Interviewer: How does a small helical protein grip a surface where lysines and arginines surround exposed hydrophobic side chains? That is the problem posed by the ribonuclease P protein component from Alphaproteobacteria.

The target sequence is: MEVLISPLRKRSQFLRIAQKGRKFSSAGLILQMHKLDEVTDAKIQGGKRIIEVGYTASQKVGSAIYRNKAKRRLRSIAMKVLLKHAKWGHEYVLIARRSTNGVDFNSLTRELEHCLKKLNVYRK

The starting minibinder, 76 residues long, is: SEEAEKLLAIMFMEYLKENMEEFVEDIKIILEEFKSGGFSIEAAKEAIEELKEEMKDNAEDNINAFNAYLEYRESQ

Backbone model:
Amino acid sequence: MEVLISPLRKRSQFLRIAQKGRKFSSAGLILQMHKLDEVTDAKIQGGKRIIEVGYTASQKVGSAIYRNKAKRRLRSIAMKVLLKHAKWGHEYVLIARRSTNGVDFNSLTRELEHCLKKLNVYRK
Amino acid sequence: SEEAEKLLAIMFMEYLKENMEEFVEDIKIILEEFKSGGFSIEAAKEAIEELKEEMKDNAEDNINAFNAYLEYRESQ
């Protein structure tokens, strides 16, 4: 079954993932994830499973412009990596770090793959 | 299938929309700094040029991510 990604939008979802989920920190990002139970895993549309992914950046990243840049870079690696390798039935948040804007795109991609493996949510 | 292709297109368009909204936000920030005297005109111009380069990089990254996904789908 094919997986698609949709933006995580609700503050309550971000809070739930931060409070109840697990996380792993790499040099260029932090990946948070939270396993959905069967009742909440109703995000199937047109035979596709929907994975919701959120993006945040703290003030430690820099000004609002730099935070937006970091979020855009994380959004791009999510598109590249999570469609292929993220385990469904989970929600994800990618968190920018002070270093995010200084890490090249391919390295960020590999770091995200590593985070998925460390959290046991990597799909082959 | 036609439905799968529509959902993929919607997903990609949603990503583009979010990026564009943030670029618009960045432009508004630069303009506000200029209006408030926080930026000289030279600094504002430089910030806009830097933003243009970021838009080009972002577009390339998004195209590469989409192509990588299409290649992955083909291999399944």
């Amino acid at each position: 079954m094919e997986v698609l990604i949709s933006p995580l939008r609700k503050r309550s979802q971000f809070l739930r993932i931060a409070q109840k989920g697990r996380k792993f920190s790499s040099a260029g990002l932090i990946l948070q994830m939270h396993k959905l139970d069967e009742v909440t895993d109703a995000k199937i549309q047109g035979g596709k499973r929907i994975i919701e992914v959120g993006y945040t950046a703290s003030q430690k990243v820099g000004s609002a412009i730099y935070r937006n840049k970091a979020k855009r870079r994380l959004r791009s690696i999510a598109m590249k990596v999570l469609l292929k390798h993220a385990k469904w039935g989970h929600e994800y948040v990618l968190i920018a770090r002070r270093s995010t804007n200084g890490v090249d795109f391919n390295s960020l991609t590999r770091e995200l793959e590593h985070c998925l493996k460390k959290l046991n949510v990597y799909r082959k | 299938s036609e439905e799968a292709e529509k959902l993929l297109a919607i997903m990609f368009m949603e990503y583009l929309k979010e990026n564009m909204e943030e670029f618009v936000e960045d432009i508004k920030i630069i303009l506000e700094e200029f209006k408030s005297g926080g930026f000289s005109i030279e600094a504002a111009k430089e910030a806009i040029e830097e933003l243009k380069e970021e838009m080009k990089d972002n577009a390339e990254d998004n195209i590469n991510a989409f192509n990588a996904y299409l290649e992955y789908r083909e291999s399944q």

Designer: It lays two helices across the site. The binder's Met11, Phe12, Tyr15 and Ala65 cover a patch around the target's Met79, while its Glu22, Asp26 and Glu54 pair with the target's Arg72. Every structure and outcome here is computed, not measured.

Interviewer: The first round combines A4S and K45E. Would they disrupt binding?

Designer: No, they are predicted to enhance it, and both enter the working design. Near the start of the first helix, Ala4 only rests against the target's Lys48, whereas serine's hydroxyl hydrogen-bonds to both Lys48 and Glu2. Binder position 45 makes no steady contact before or after, though turning a positive charge negative may suit this basic target. The mutations arrive together, so neither can claim the credit.

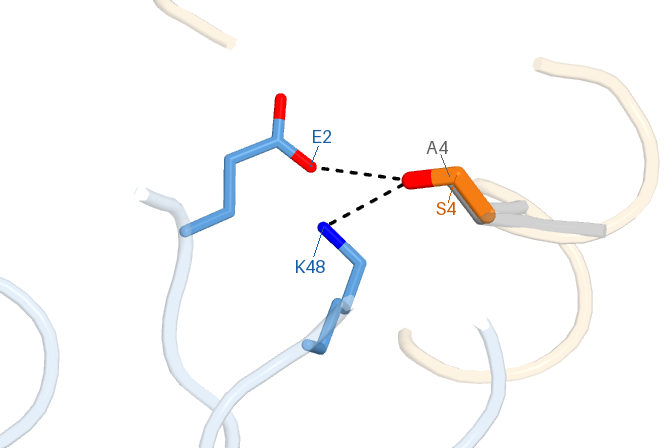
A4S beside the target's Glu2 and Lys48, with the old side chain gray, the new one orange and target residues blue, as in all close-ups. Each close-up shows one of several predicted models, with close polar atoms joined by dashes; the discussion ignores those that don't recur across predictions.

Interviewer: Does E54D leave the affinity intact?

Designer: Predicted affinity actually increases, so Asp54 is carried forward. On the second helix, Glu54 forms salt bridges with the target's Lys69 and Arg72. Aspartate keeps the Arg72 bridge and still lies against Lys69. A shorter side chain may give up less freedom on binding, but the contacts alone don't explain the gain.

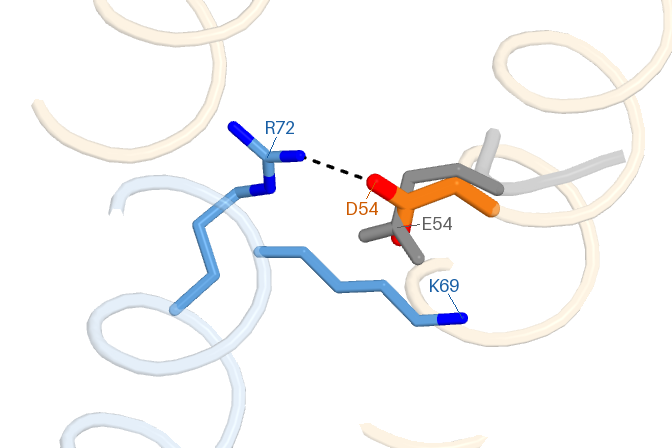
E54D with the target's Lys69 and Arg72.

Interviewer: How would N19D with D54Y change the interaction?

Designer: It would weaken it greatly in the model, so both are discarded. Asn19 hydrogen-bonds to the target's Arg75, and aspartate makes salt bridges there and with Arg72, which looks attractive. Tyr54, however, trades its predecessor's Arg72 salt bridge for a hydrogen bond and leans on the target's Ile65. The new charge pairs evidently don't ensure a better interface.

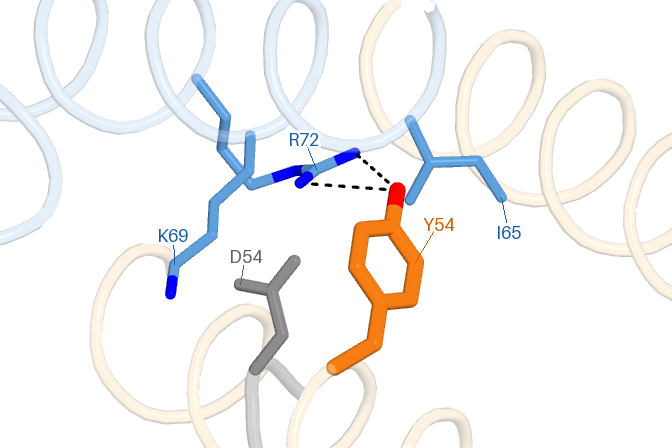
D54Y among the target's Ile65, Lys69 and Arg72.

Interviewer: Do F12L and A65L together strengthen binding?

Designer: No, predicted binding gets much weaker, and neither is kept. These binder positions meet the target's Met79 from different helices. Leu12 hardly reaches it, unlike phenylalanine, while Leu65 maintains alanine's contact with a much bulkier side chain. Lost packing or crowding could be responsible, and this round can't separate them.

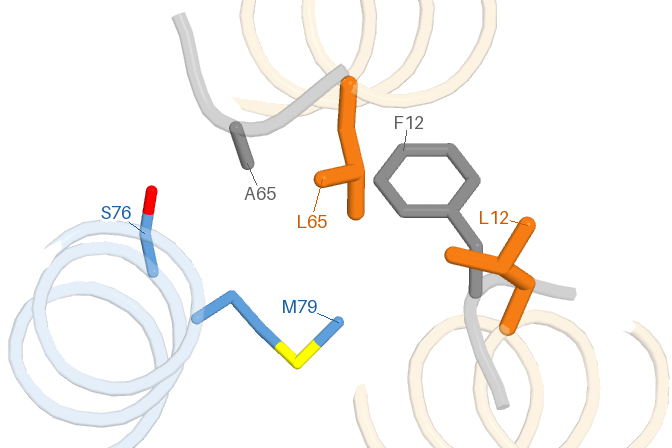
F12L and A65L near the target's Ser76 and Met79.

Interviewer: Tell me what Y15D with E18D does to affinity.

Designer: It lowers the computed affinity, so the working design stands. Tyr15 spreads over the target's Arg75, Ser76 and Met79 and hydrogen-bonds to Ser76, but aspartate retains only Met79. One turn along, Glu18 lies against Arg75, whereas Asp18 merely grazes the target's Pro7. My inference is that these short acids together leave too much surface uncovered.

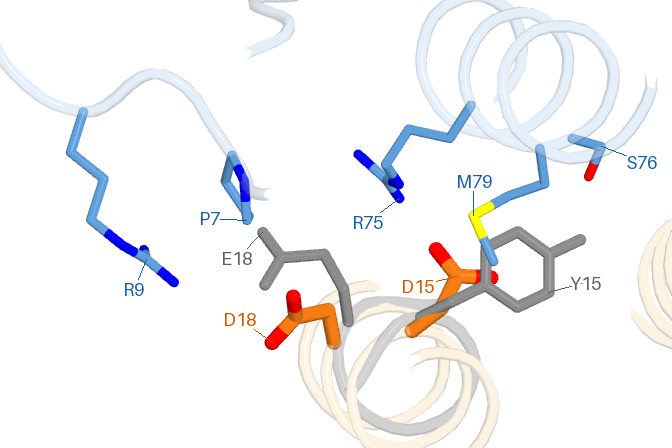
Y15D and E18D with the target's Pro7, Arg9, Arg75, Ser76 and Met79.

Interviewer: Evaluate D54Y alone: better binder, worse binder, or equivalent?

Designer: Worse, by prediction, so Asp54 stays. Tyrosine again reaches the target's Ile65 but gives up the Lys69 contact and the Arg72 salt bridge. An acid seems to suit that basic pair better than a ring does. The decline is smaller than with N19D included, which suggests that N19D adds harm in that combination.

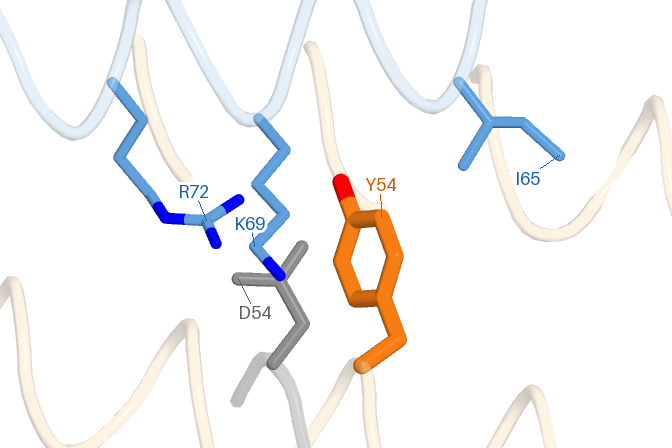
D54Y on its own, with the target's Ile65, Lys69 and Arg72.

Interviewer: Would E18Y with Y72G disrupt binding?

Designer: Yes, severely in the prediction, and both are dropped. Tyr18 lies against the target's Arg75, as glutamate does. Near the end of the second helix, Tyr72 touches the target's Leu83 and hydrogen-bonds to the backbone of its Val3. Glycine loses both and only brushes Lys84. It also tends to destabilize helices, making it a plausible culprit, though the pairing leaves that unproven.

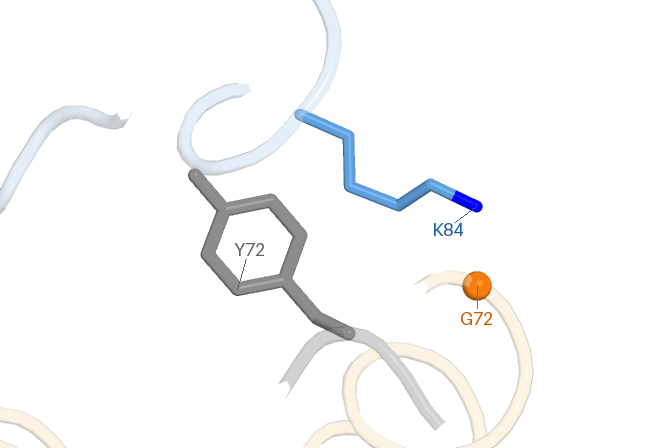
Y72G near the target's Lys84, with the old binder laid onto the new pose.

Interviewer: Do L7M and A68M leave the affinity intact?

Designer: No, modelled affinity drops, so neither is adopted. Met7 keeps leucine's contacts with the target's Leu4, Gln45 and Gly46 and adds Lys48. Met68 keeps alanine's contact with the target's Lys80 and adds Lys84. Elsewhere, the binder's Phe12 slips off Met79. Reaching peripheral lysines with flexible side chains may not repay a disturbance at the center.

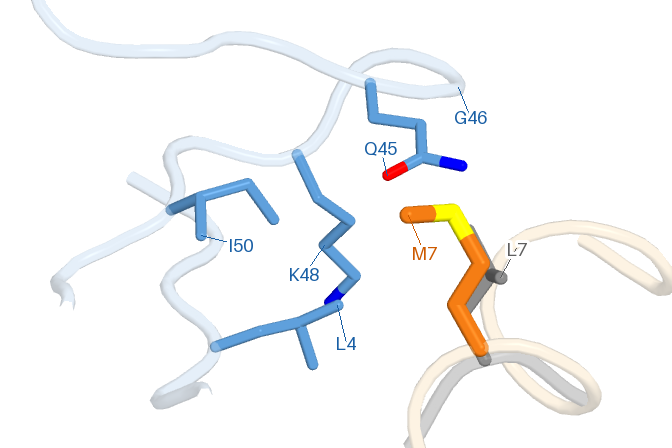
L7M with the target's Leu4, Gln45, Gly46, Lys48 and Ile50.

Interviewer: How would A65L alone change the interaction?

Designer: It is expected to weaken it greatly, so Ala65 remains. Leucine still touches the target's Met79, but the binder's Phe12 loses that residue, and its Asn64 leaves the target's Phe105. I infer that the helix sits too close here to accommodate leucine. This mutation could account for the earlier paired loss without any help from F12L.

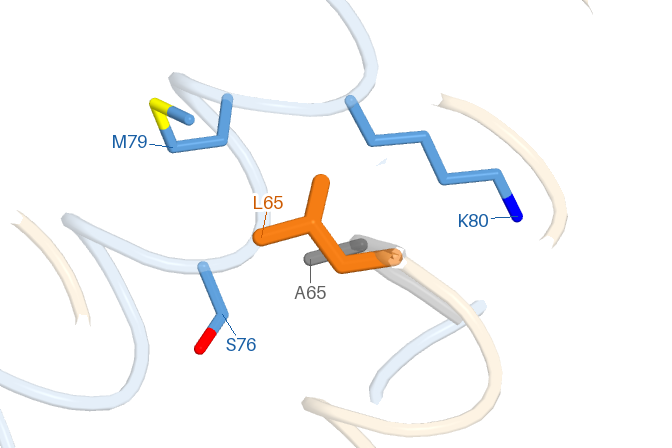
A65L facing the target's Ser76, Met79 and Lys80.

Interviewer: Does F23Y strengthen binding?

Designer: No, predicted binding stays about the same, and Phe23 is retained. Either ring lies against the target's Arg72, and tyrosine adds a hydrogen bond to it. That bond may only replace ones the groups would otherwise make with water.

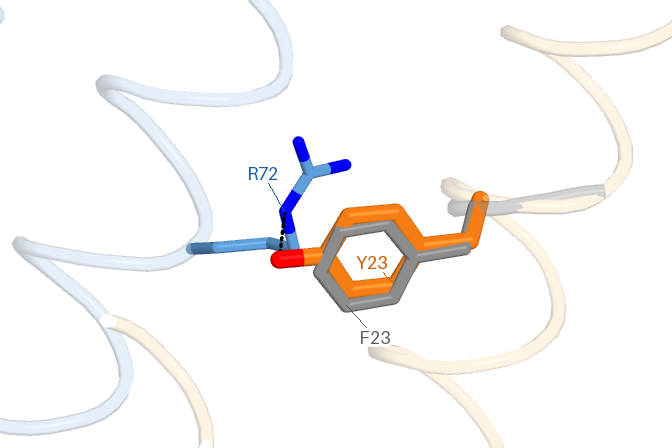
F23Y against the target's Arg72.

Interviewer: Tell me what F12I does to affinity.

Designer: It leaves the computed affinity essentially unchanged, so Phe12 stays. Isoleucine gives up the ring's contact with the target's Met79 and finds no steady replacement. Meanwhile, the binder's Asn62 and Asn64 gain hydrogen bonds to the target's Ser76 and Lys80, perhaps compensating. So the Phe12 contact appears dispensable, and losing it probably isn't the whole explanation in earlier rounds.

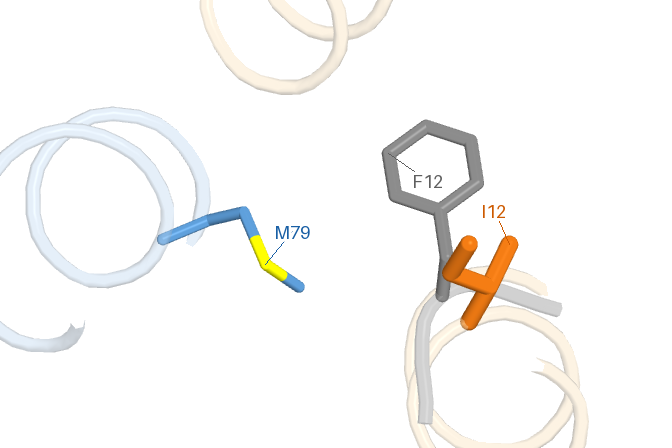
F12I near the target's Met79.

Interviewer: Evaluate E18M: better, worse, or equivalent?

Designer: Better, according to the prediction, and Met18 joins the working design. Glu18 lies against the target's Arg75 without a steady salt bridge at this stage. Methionine keeps that contact and also covers the target's Pro7. The binder's Tyr15 leaves Ser76 and settles against Ile5 and Pro7, while its Glu14 gains a salt bridge with Arg9. A long, flexible, nonpolar side chain seems to suit the space between a proline ring and an arginine's carbon chain.

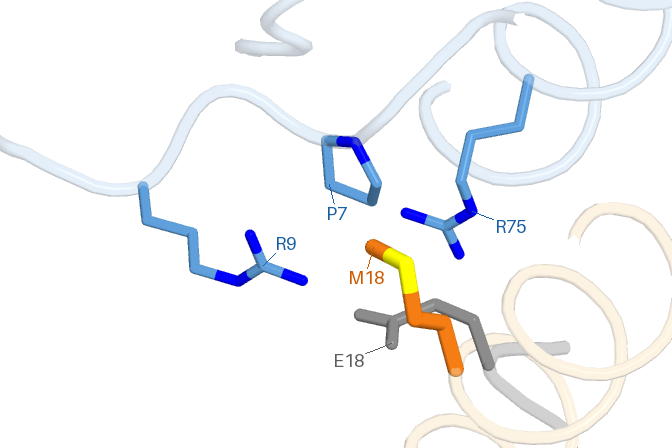
E18M with the target's Pro7, Arg9 and Arg75.

Interviewer: Would A65I disrupt binding?

Designer: Yes, modelled binding suffers, so it is set aside. Isoleucine keeps alanine's contacts with the target's Met79 and Lys80 and adds Ser76. But the binder's Tyr15 shifts back toward Ser76, losing the target's Ile5 and Pro7 and a hydrogen bond to Tyr55. As with leucine, extra bulk here appears to unsettle the other helix's packing.

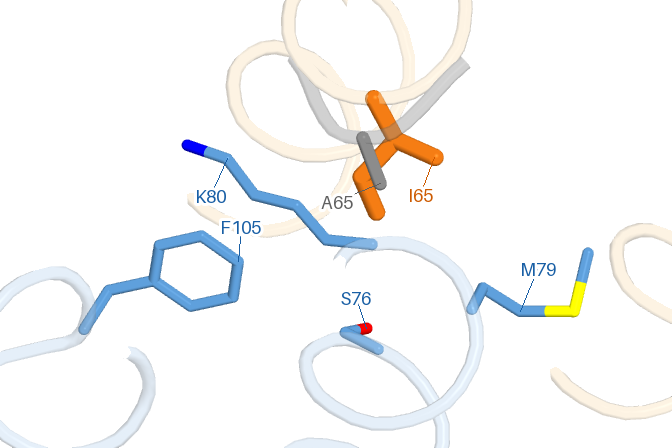
A65I with the target's Ser76, Met79, Lys80 and Phe105.

Interviewer: Does Y72K leave the affinity intact?

Designer: No, predicted affinity drops, and Tyr72 stays. In the current pose, the ring rests on the target's Lys84 and hydrogen-bonds to the backbone of its Lys124. Lysine still touches Lys84 and bonds to that residue's backbone instead, but it brings a positive charge close to the target's Arg123. Repulsion and the missing ring are both plausible costs.

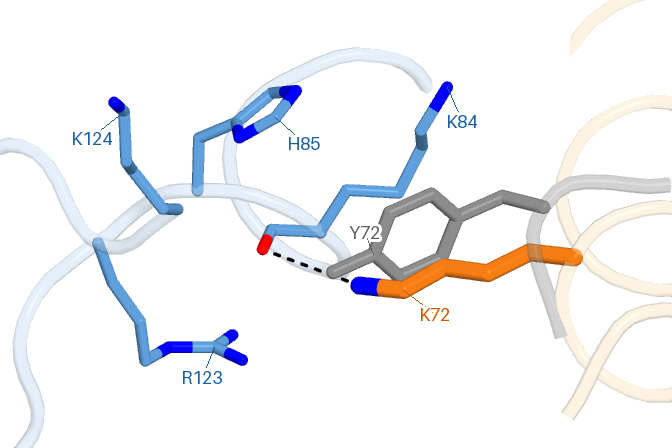
Y72K among the target's Lys84, His85, Arg123 and Lys124.

Interviewer: How would M11Q change the interaction?

Designer: It would weaken it sharply in the model, so Met11 is kept. Methionine nestles among the target's Leu4, Ile5, Met79 and Leu83. Glutamine is similar in length and even hydrogen-bonds to the Ile5 backbone, but it loses Leu83, and the binder's Tyr15 pulls away from Ile5 and Pro7. Stripping water from an amide in such oily surroundings probably costs more than the new bond returns.

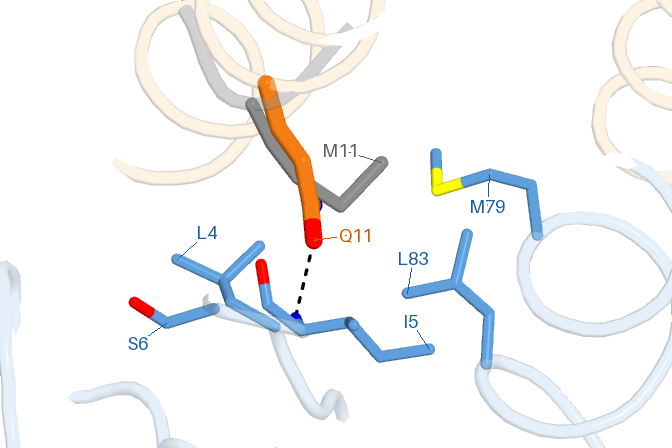
M11Q with the target's Leu4, Ile5, Ser6, Met79 and Leu83.

Interviewer: Does Y72W strengthen binding?

Designer: No, computed binding is about the same, so the working design is unchanged. Tryptophan rests on the target's Lys84 as tyrosine does, without the backbone hydrogen bond to Lys124. Taken with the lysine result, this suggests that an aromatic surface matters more here than that particular bond.

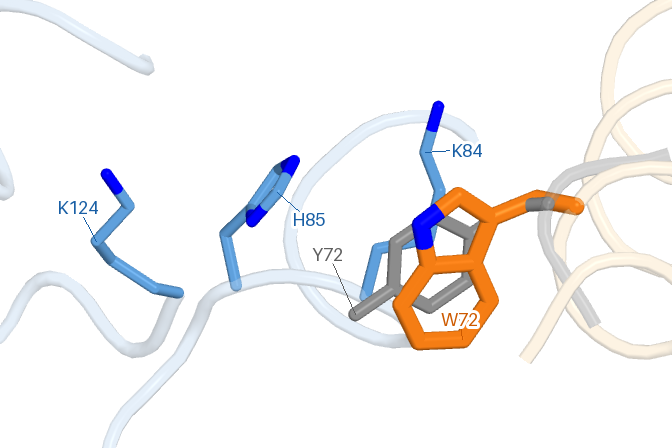
Y72W with the target's Lys84, His85 and Lys124.

Interviewer: Which design comes out best overall?

Designer: The one carrying A4S, K45E, E54D and E18M. It is predicted to bind far better than the start, with a confidently modelled interface.

Its sequence is: SEESEKLLAIMFMEYLKMNMEEFVEDIKIILEEFKSGGFSIEAAEEAIEELKEDMKDNAEDNINAFNAYLEYRESQ

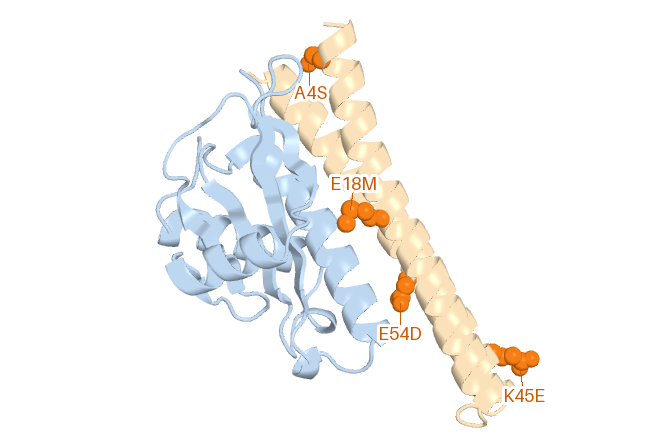
The whole final complex, with the target pale blue, the binder pale orange and the side chains that differ from the start as orange spheres.

Interviewer: What does this target want from a binder?

Designer: The predictions favor a nonpolar center on the first helix: Met11 in the target's Leu4, Ile5, Met79 and Leu83 patch, with Tyr15 and Met18 extending the cover to Pro7 and Arg75. On the second helix, they favor a small alanine at position 65, against the target's Met79 and Lys80, and an aromatic ring at position 72, against its Lys84.

Around that center, acids meet the target's positive charges. The binder's Glu14, Glu22 and Asp26 do so in the final model, though they are never varied, and position 54 prefers aspartate to glutamate or tyrosine. Ser4 and Glu45 are supported only as a pair, while position 12 tolerates isoleucine and position 23 tyrosine.

The predictions argue against a polar amide at binder position 11, bulk at 65, lysine at 72, and shortening 15 and 18 together to aspartate. They also suggest that an added hydrogen bond or salt bridge is worth little if the central packing loosens.